# Binding a ferredoxin with a helical minibinder

The site on this Burkholderiales ferredoxin is made mostly of loops, where aromatic rings and a proline lie among hydroxyl groups, charged side chains and exposed backbone. A binder must cover the greasy parts while compensating the polar groups for any water it displaces.

Target sequence: MKAIVQPGGFHFDLEPDRTLLQSAEAGGIELPSSCRNGTCRTCLCRLVSGRIRYRIEWPGVSAEEKAEGWILPCVAEPEGDVTIDVPYAFAVF

Starting binder, 90 residues: VIRHVEFLAYVARQYARHSEAMIRENYRNNARLILRNLRRLLRFPLSREIRRILREAMRDARRLTPRNYRRIIRSIIRKLERALRILRNQ

Backbone model:
Amino acid sequence: MKAIVQPGGFHFDLEPDRTLLQSAEAGGIELPSSCRNGTCRTCLCRLVSGRIRYRIEWPGVSAEEKAEGWILPCVAEPEGDVTIDVPYAFAVF
Amino acid sequence: VIRHVEFLAYVARQYARHSEAMIRENYRNNARLILRNLRRLLRFPLSREIRRILREAMRDARRLTPRNYRRIIRSIIRKLERALRILRNQ
Repeated sequence: MKAIVQPGGFHFDLEPDRTLLQSAEAGGIELPSSCRNGTCRTCLCRLVSGRIRYRIEWPGVSAEEKAEGWILPCVAEPEGDVTIDVPYAFAVF
Repeated sequence: VIRHVEFLAYVARQYARHSEAMIRENYRNNARLILRNLRRLLRFPLSREIRRILREAMRDARRLTPRNYRRIIRSIIRKLERALRILRNQ
């Protein structure tokens, strides 16, 4: 499984039992983060394509926000390939 | 280098918007992210002026507490934005 980060065009490998944030970090891609527990919304970004599941019961996104594609990568786990919109993402190398 | 400093400035601006409760819970994580990225930046060949600014921002991040949080985060933002102006003009 792979993730694409737009508009920058970065890619990183996904593991089904790791969050998008964890997988990005392992792949050398920095995403915005703070709490890393789904509450502060600093990591909030758009899921452009693909599917995720949350590892926690009460992520800090409303049902309306979920319907509009907003996700929290710090607590979201992939269910396949994904594309996320994170304009400020940075590749370490 | 410019994109890395832009990332860090963006994140620091988000940190400035955190509520008091978020500050108490997250200030250590916030400092950790800032320091990690400043250390990475300082491993590259940089002008003496840019290197000095980034080291000053590191000193700020090391002393971040809930009490001084807003003052220190604003100071880090100013330093990162100054570094960006210099980088964009070189």

All structures and binding outcomes here are predictions, with no experimental measurements behind them. Each variant is compared with its parent, the best design so far, and every replacement is in the binder.

## Helices 1 and 2 and the scaffold behind them

Q: Would R3T/F7Y/H18R be expected to raise or lower binding relative to the starting design?

A: Lower it sharply, most likely. In the parent's helix 1, R3 grazes target F90, and F7 nestles among target E30, L31, P32, Y88 and F90. In the following loop, H18 hydrogen-bonds to target T42. The variant cannot be placed reliably, and no single replacement can be blamed from this result.

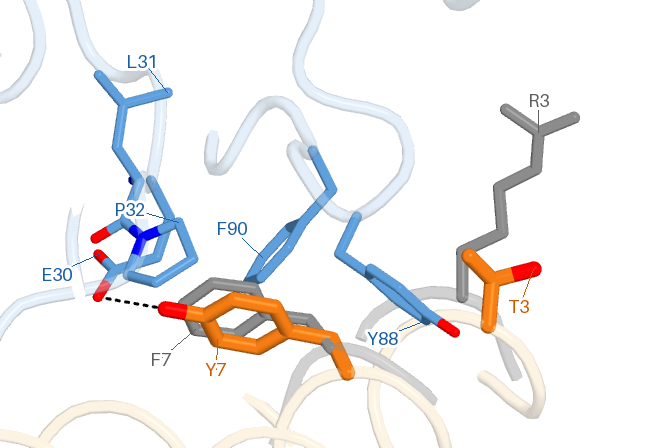
F7Y and R3T near target E30, L31, P32, Y88 and F90, with old side chains gray, new ones orange and target residues blue. Throughout, dashed lines are the polar contacts of just the one model drawn; the text follows the consensus of the predictions, so the two can differ.

Q: With R40Y, does the binder become less sticky?

A: No, it is predicted to be about as sticky. On helix 2, tyrosine keeps arginine's contact with target V92 but gives up the salt bridge to target E30, suggesting that this charge pair is dispensable. The parent stays.

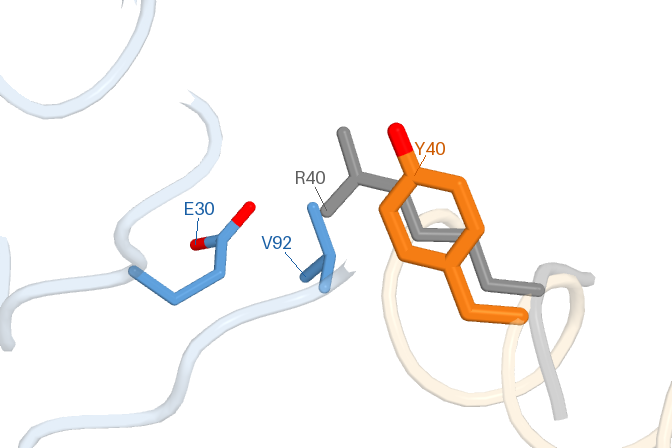
R40Y beside target E30 and V92.

Q: If we swap in F7W, does the binder hold on any differently?

A: Yes, its modelled hold weakens, and its position becomes uncertain. The larger indole may fit poorly where phenylalanine sits against target P32, Y88 and F90.

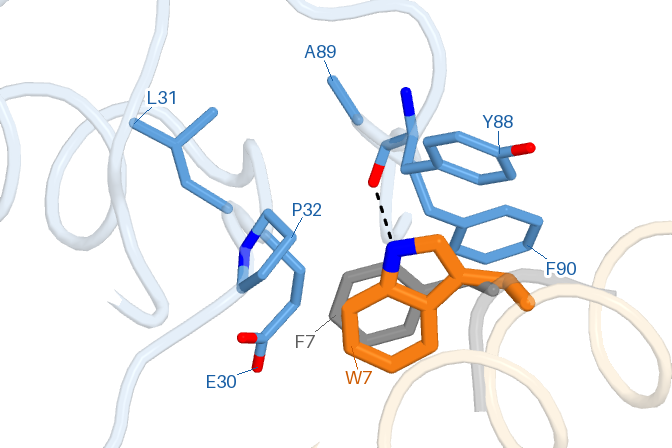
F7W among target E30, L31, P32, Y88, A89 and F90.

Q: Should M58Q raise or lower binding?

A: Neither; predicted binding hardly moves. Neither side chain at this helix 3 position makes lasting contact with the target. Binder L33 gains a contact with target S33, without evident benefit, and M58 stays.

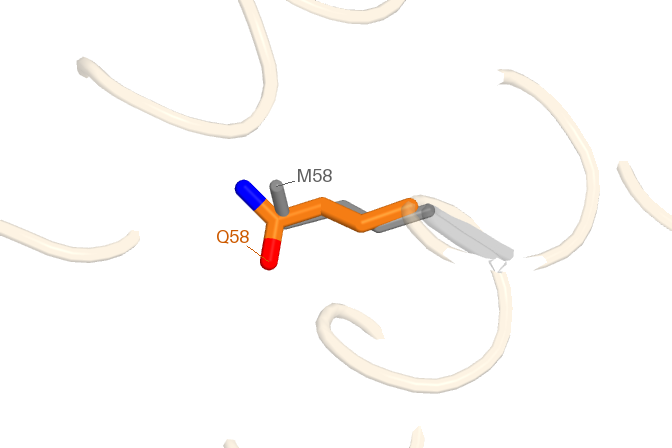
M58Q, with no target residue near enough to draw.

Q: Does N30H make the binder less sticky?

A: Yes, far less, by prediction. On helix 2, N30 hydrogen-bonds to target S34, whereas the histidine variant finds no dependable placement. A bulkier ring probably cannot reproduce the small amide's geometry.

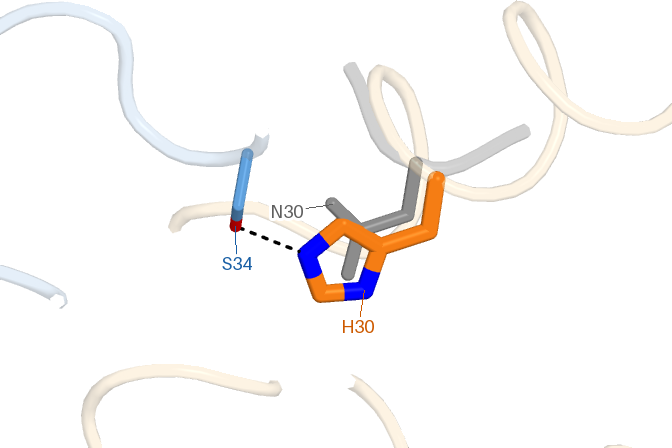
N30H beside target S34.

## Around the target's C-terminal segment

Q: Does R3I change the binder's hold?

A: Not really; the computed hold is much the same. Isoleucine, like arginine, only brushes target F90. Binder Y10 loses contact with target P32, and binder Y15 with target S34, at no apparent cost. R3 stays.

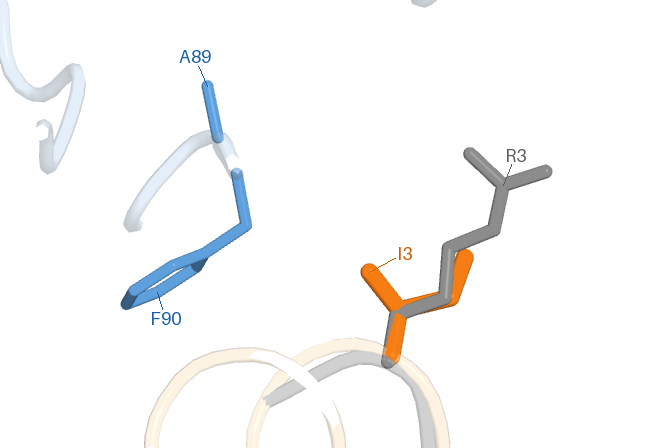
R3I near target A89 and F90.

Q: Would H4R be expected to raise or lower binding?

A: Raise it, most likely. On helix 1, histidine simply rests against target F90. Arginine keeps that contact, reaches target V92, and hydrogen-bonds to the backbone of target A91 and V92. Its long stem and donor-rich tip plausibly suit a ring with exposed carbonyls nearby. H4R is carried forward.

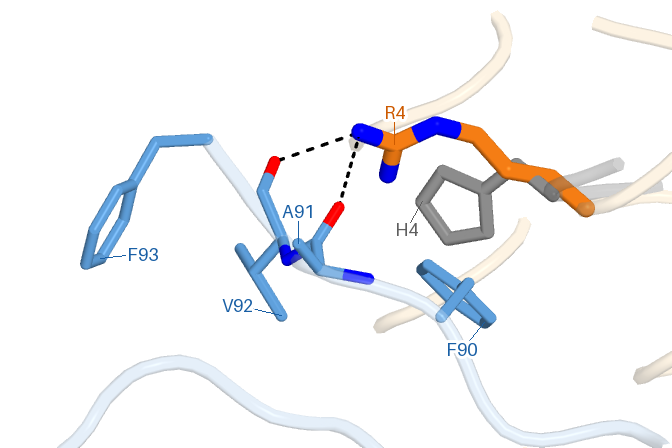
H4R with target F90, A91, V92 and F93.

Q: With N37V, does the binder become less sticky?

A: No, it is predicted to become stickier. Asparagine on helix 2 hydrogen-bonds to target E30, while valine lies against both E30 and target F90. Burying nonpolar surface may be worth more than a hydrogen bond that water can replace. Binder Y10 and L33 also pick up contacts with target P32 and S33, respectively. N37V joins H4R in the parent.

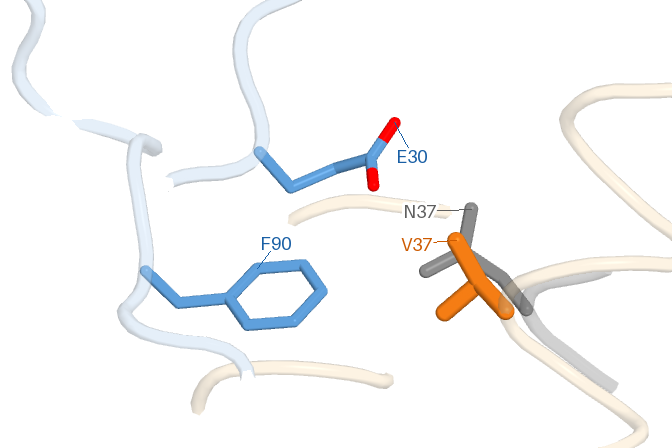
N37V beside target E30 and F90.

Q: If we swap in F7M, is the hold any different?

A: Yes, the binder loses much of its predicted hold. Methionine retains most of phenylalanine's neighbors but misses target L31, and binder Y10 slips off target P32. A flexible chain seems a poor substitute for a flat ring of this size.

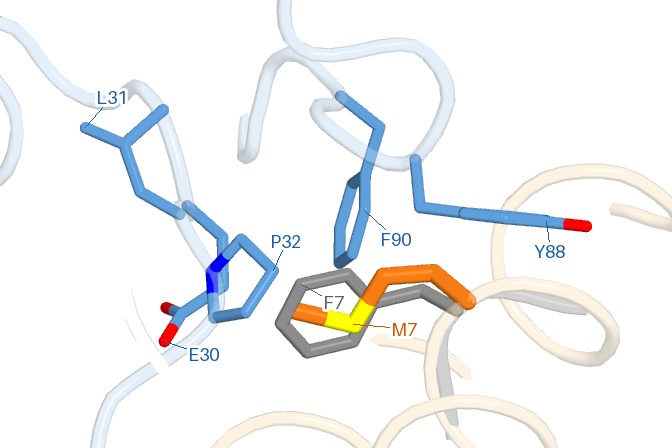
F7M among target E30, L31, P32, Y88 and F90.

Q: Relative to the parent, should R4Y raise or lower binding?

A: It is expected to lower it greatly. Tyrosine still touches target F90, but the hydrogen bonds to the backbone of target A91 and V92 vanish, which points to them as the source of arginine's advantage.

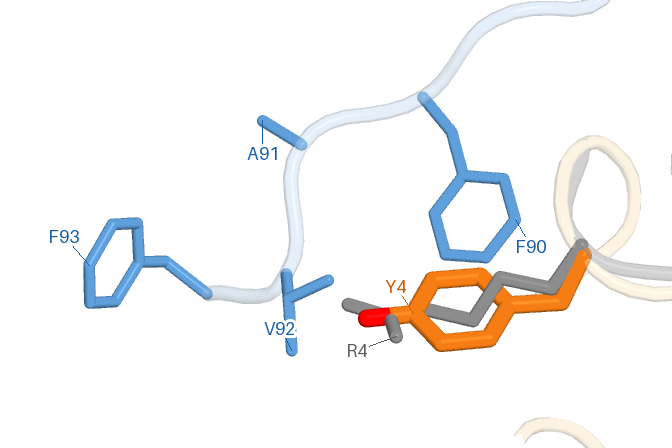
R4Y with target F90, A91, V92 and F93.

## Across the face of helices 1 and 2

Q: Is the R3D/Y10K/N30H variant less sticky?

A: Yes, it is computed to be far less sticky. In the parent, R3 skims target F10, A89 and F90, Y10 on helix 1 leans on target P32 and Y88, and N30 bonds to target S34. No trustworthy arrangement emerges for the variant. N30H was damaging alone and could suffice here, so the effects of R3D and Y10K remain unknown.

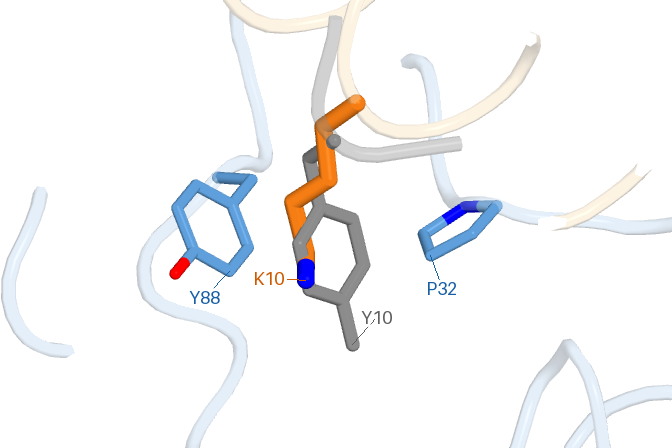
Y10K near target P32 and Y88.

Q: With R4 and V37 now in the binder, does R40Y alter its hold?

A: Not really; the prediction is about level. Tyrosine lies against target F90 as well as V92, perhaps offsetting the lost salt bridge to target E30. The parent keeps R40.

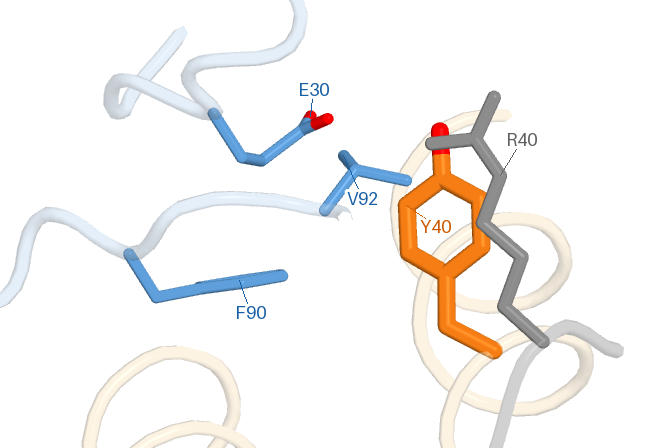
R40Y with target E30, F90 and V92.

Q: Would Q14L/Y69F/I72T be expected to raise or lower binding?

A: Raise it, most likely. On helix 1, Q14 scarcely reaches target T42, whereas leucine settles against it, possibly favoring threonine's methyl group. Positions 69 and 72 on helix 4 have no persistent target contact before or after. Q14L offers the simplest explanation, but no variant isolates it. All three replacements are carried forward.

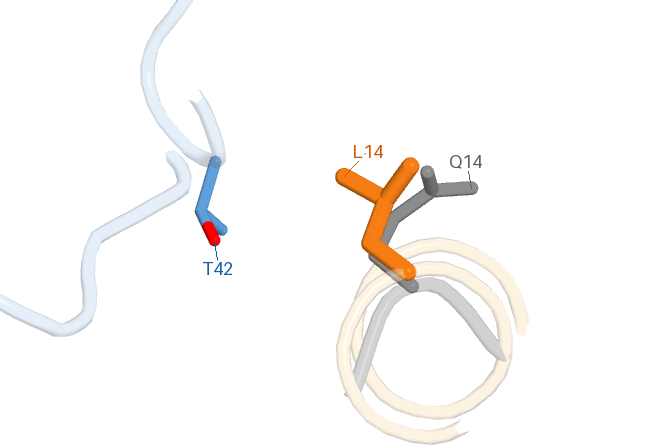
Q14L beside target T42.

Q: Does M22Q leave the binder less sticky?

A: No, about equally sticky in the prediction. Glutamine on helix 2 covers target C40 as methionine does, so length may matter more than polarity here. M22 stays.

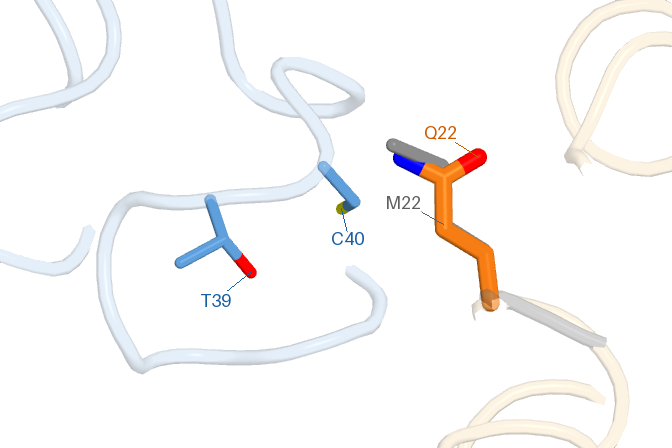
M22Q near target T39 and C40.

Q: If we swap in V11L, does the hold change?

A: Not really; the expected hold is similar. Either side chain on helix 1 meets target P32, which apparently leaves room for an extra carbon, although binder V37 loses touch with target E30. V11 stays.

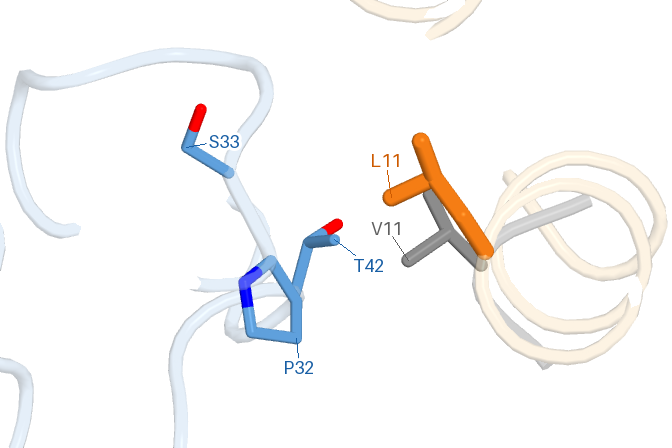
V11L near target P32, S33 and T42.

Q: Should R4W raise or lower binding?

A: Predicted binding falls steeply. Tryptophan lies against target F90 and V92 but lacks arginine's hydrogen bonds to the target backbone. Binder E6 also loses contact with target Y88, and binder Y15 with target T42. As with histidine and tyrosine, a ring seems unable to stand in for those bonds.

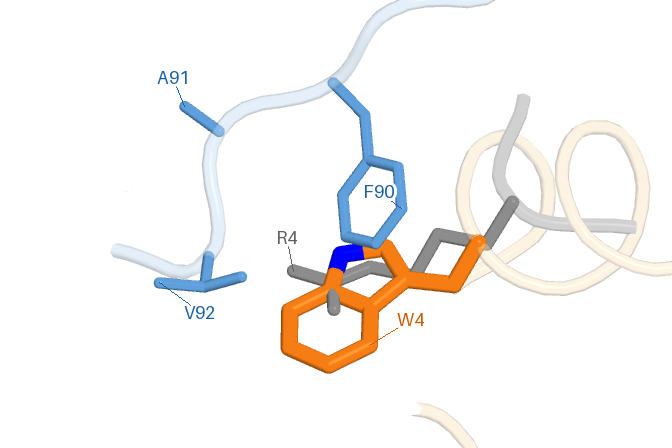
R4W with target F90, A91 and V92.

Q: With H18L, does the binder become less sticky?

A: Yes, it is predicted to be much less sticky. Leucine's side chain cannot make the loop histidine's hydrogen bond to target T42, and the variant has no well-defined bound position. That bond probably helps anchor the loop. The earlier variant containing H18R also fared badly, though its other replacements cloud the comparison.

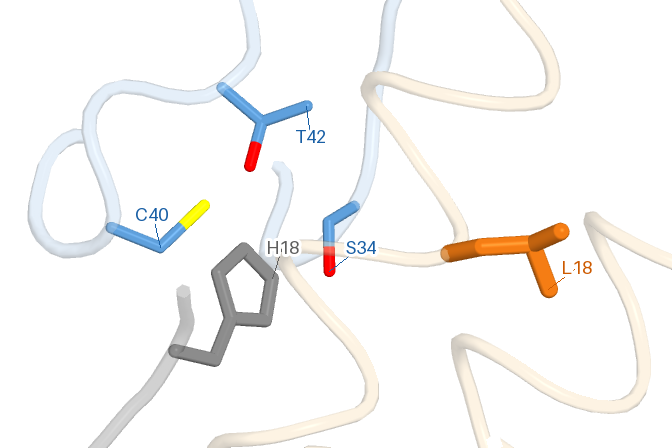
H18L laid onto the parent's pose, near target S34, C40 and T42.

## The whole interface

The best design carries H4R/Q14L/N37V/Y69F/I72T. It is predicted to bind far better than the start, with a confidently modelled interface.

Final sequence: VIRRVEFLAYVARLYARHSEAMIRENYRNNARLILRVLRRLLRFPLSREIRRILREAMRDARRLTPRNFRRTIRSIIRKLERALRILRNQ

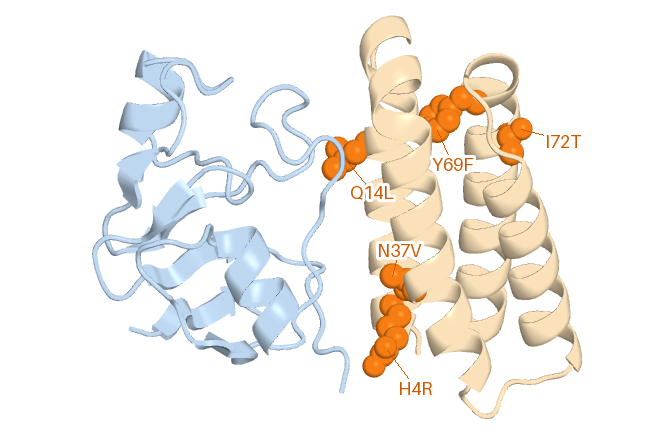
The final complex, with the target pale blue, the binder pale orange and side chains that differ from the start as orange spheres.

The predictions favor phenylalanine at binder position 7, in the patch around target L31, P32, Y88 and F90, and arginine at position 4, reaching the backbone of target A91 and V92. They also favor keeping binder H18 and N30 as hydrogen-bond partners for target T42 and S34. Valine at binder position 37 adds useful nonpolar contact, and leucine at 14 may do so too. Binder positions 3, 11, 22, 40 and 58 tolerate the replacements tried singly.

The binder choices to avoid, by the same predictions, are aromatic residues at 4, a larger ring or flexible chain at 7, leucine at 18 and histidine at 30. Added nonpolar contact appears to help only while the key polar anchors stay in place.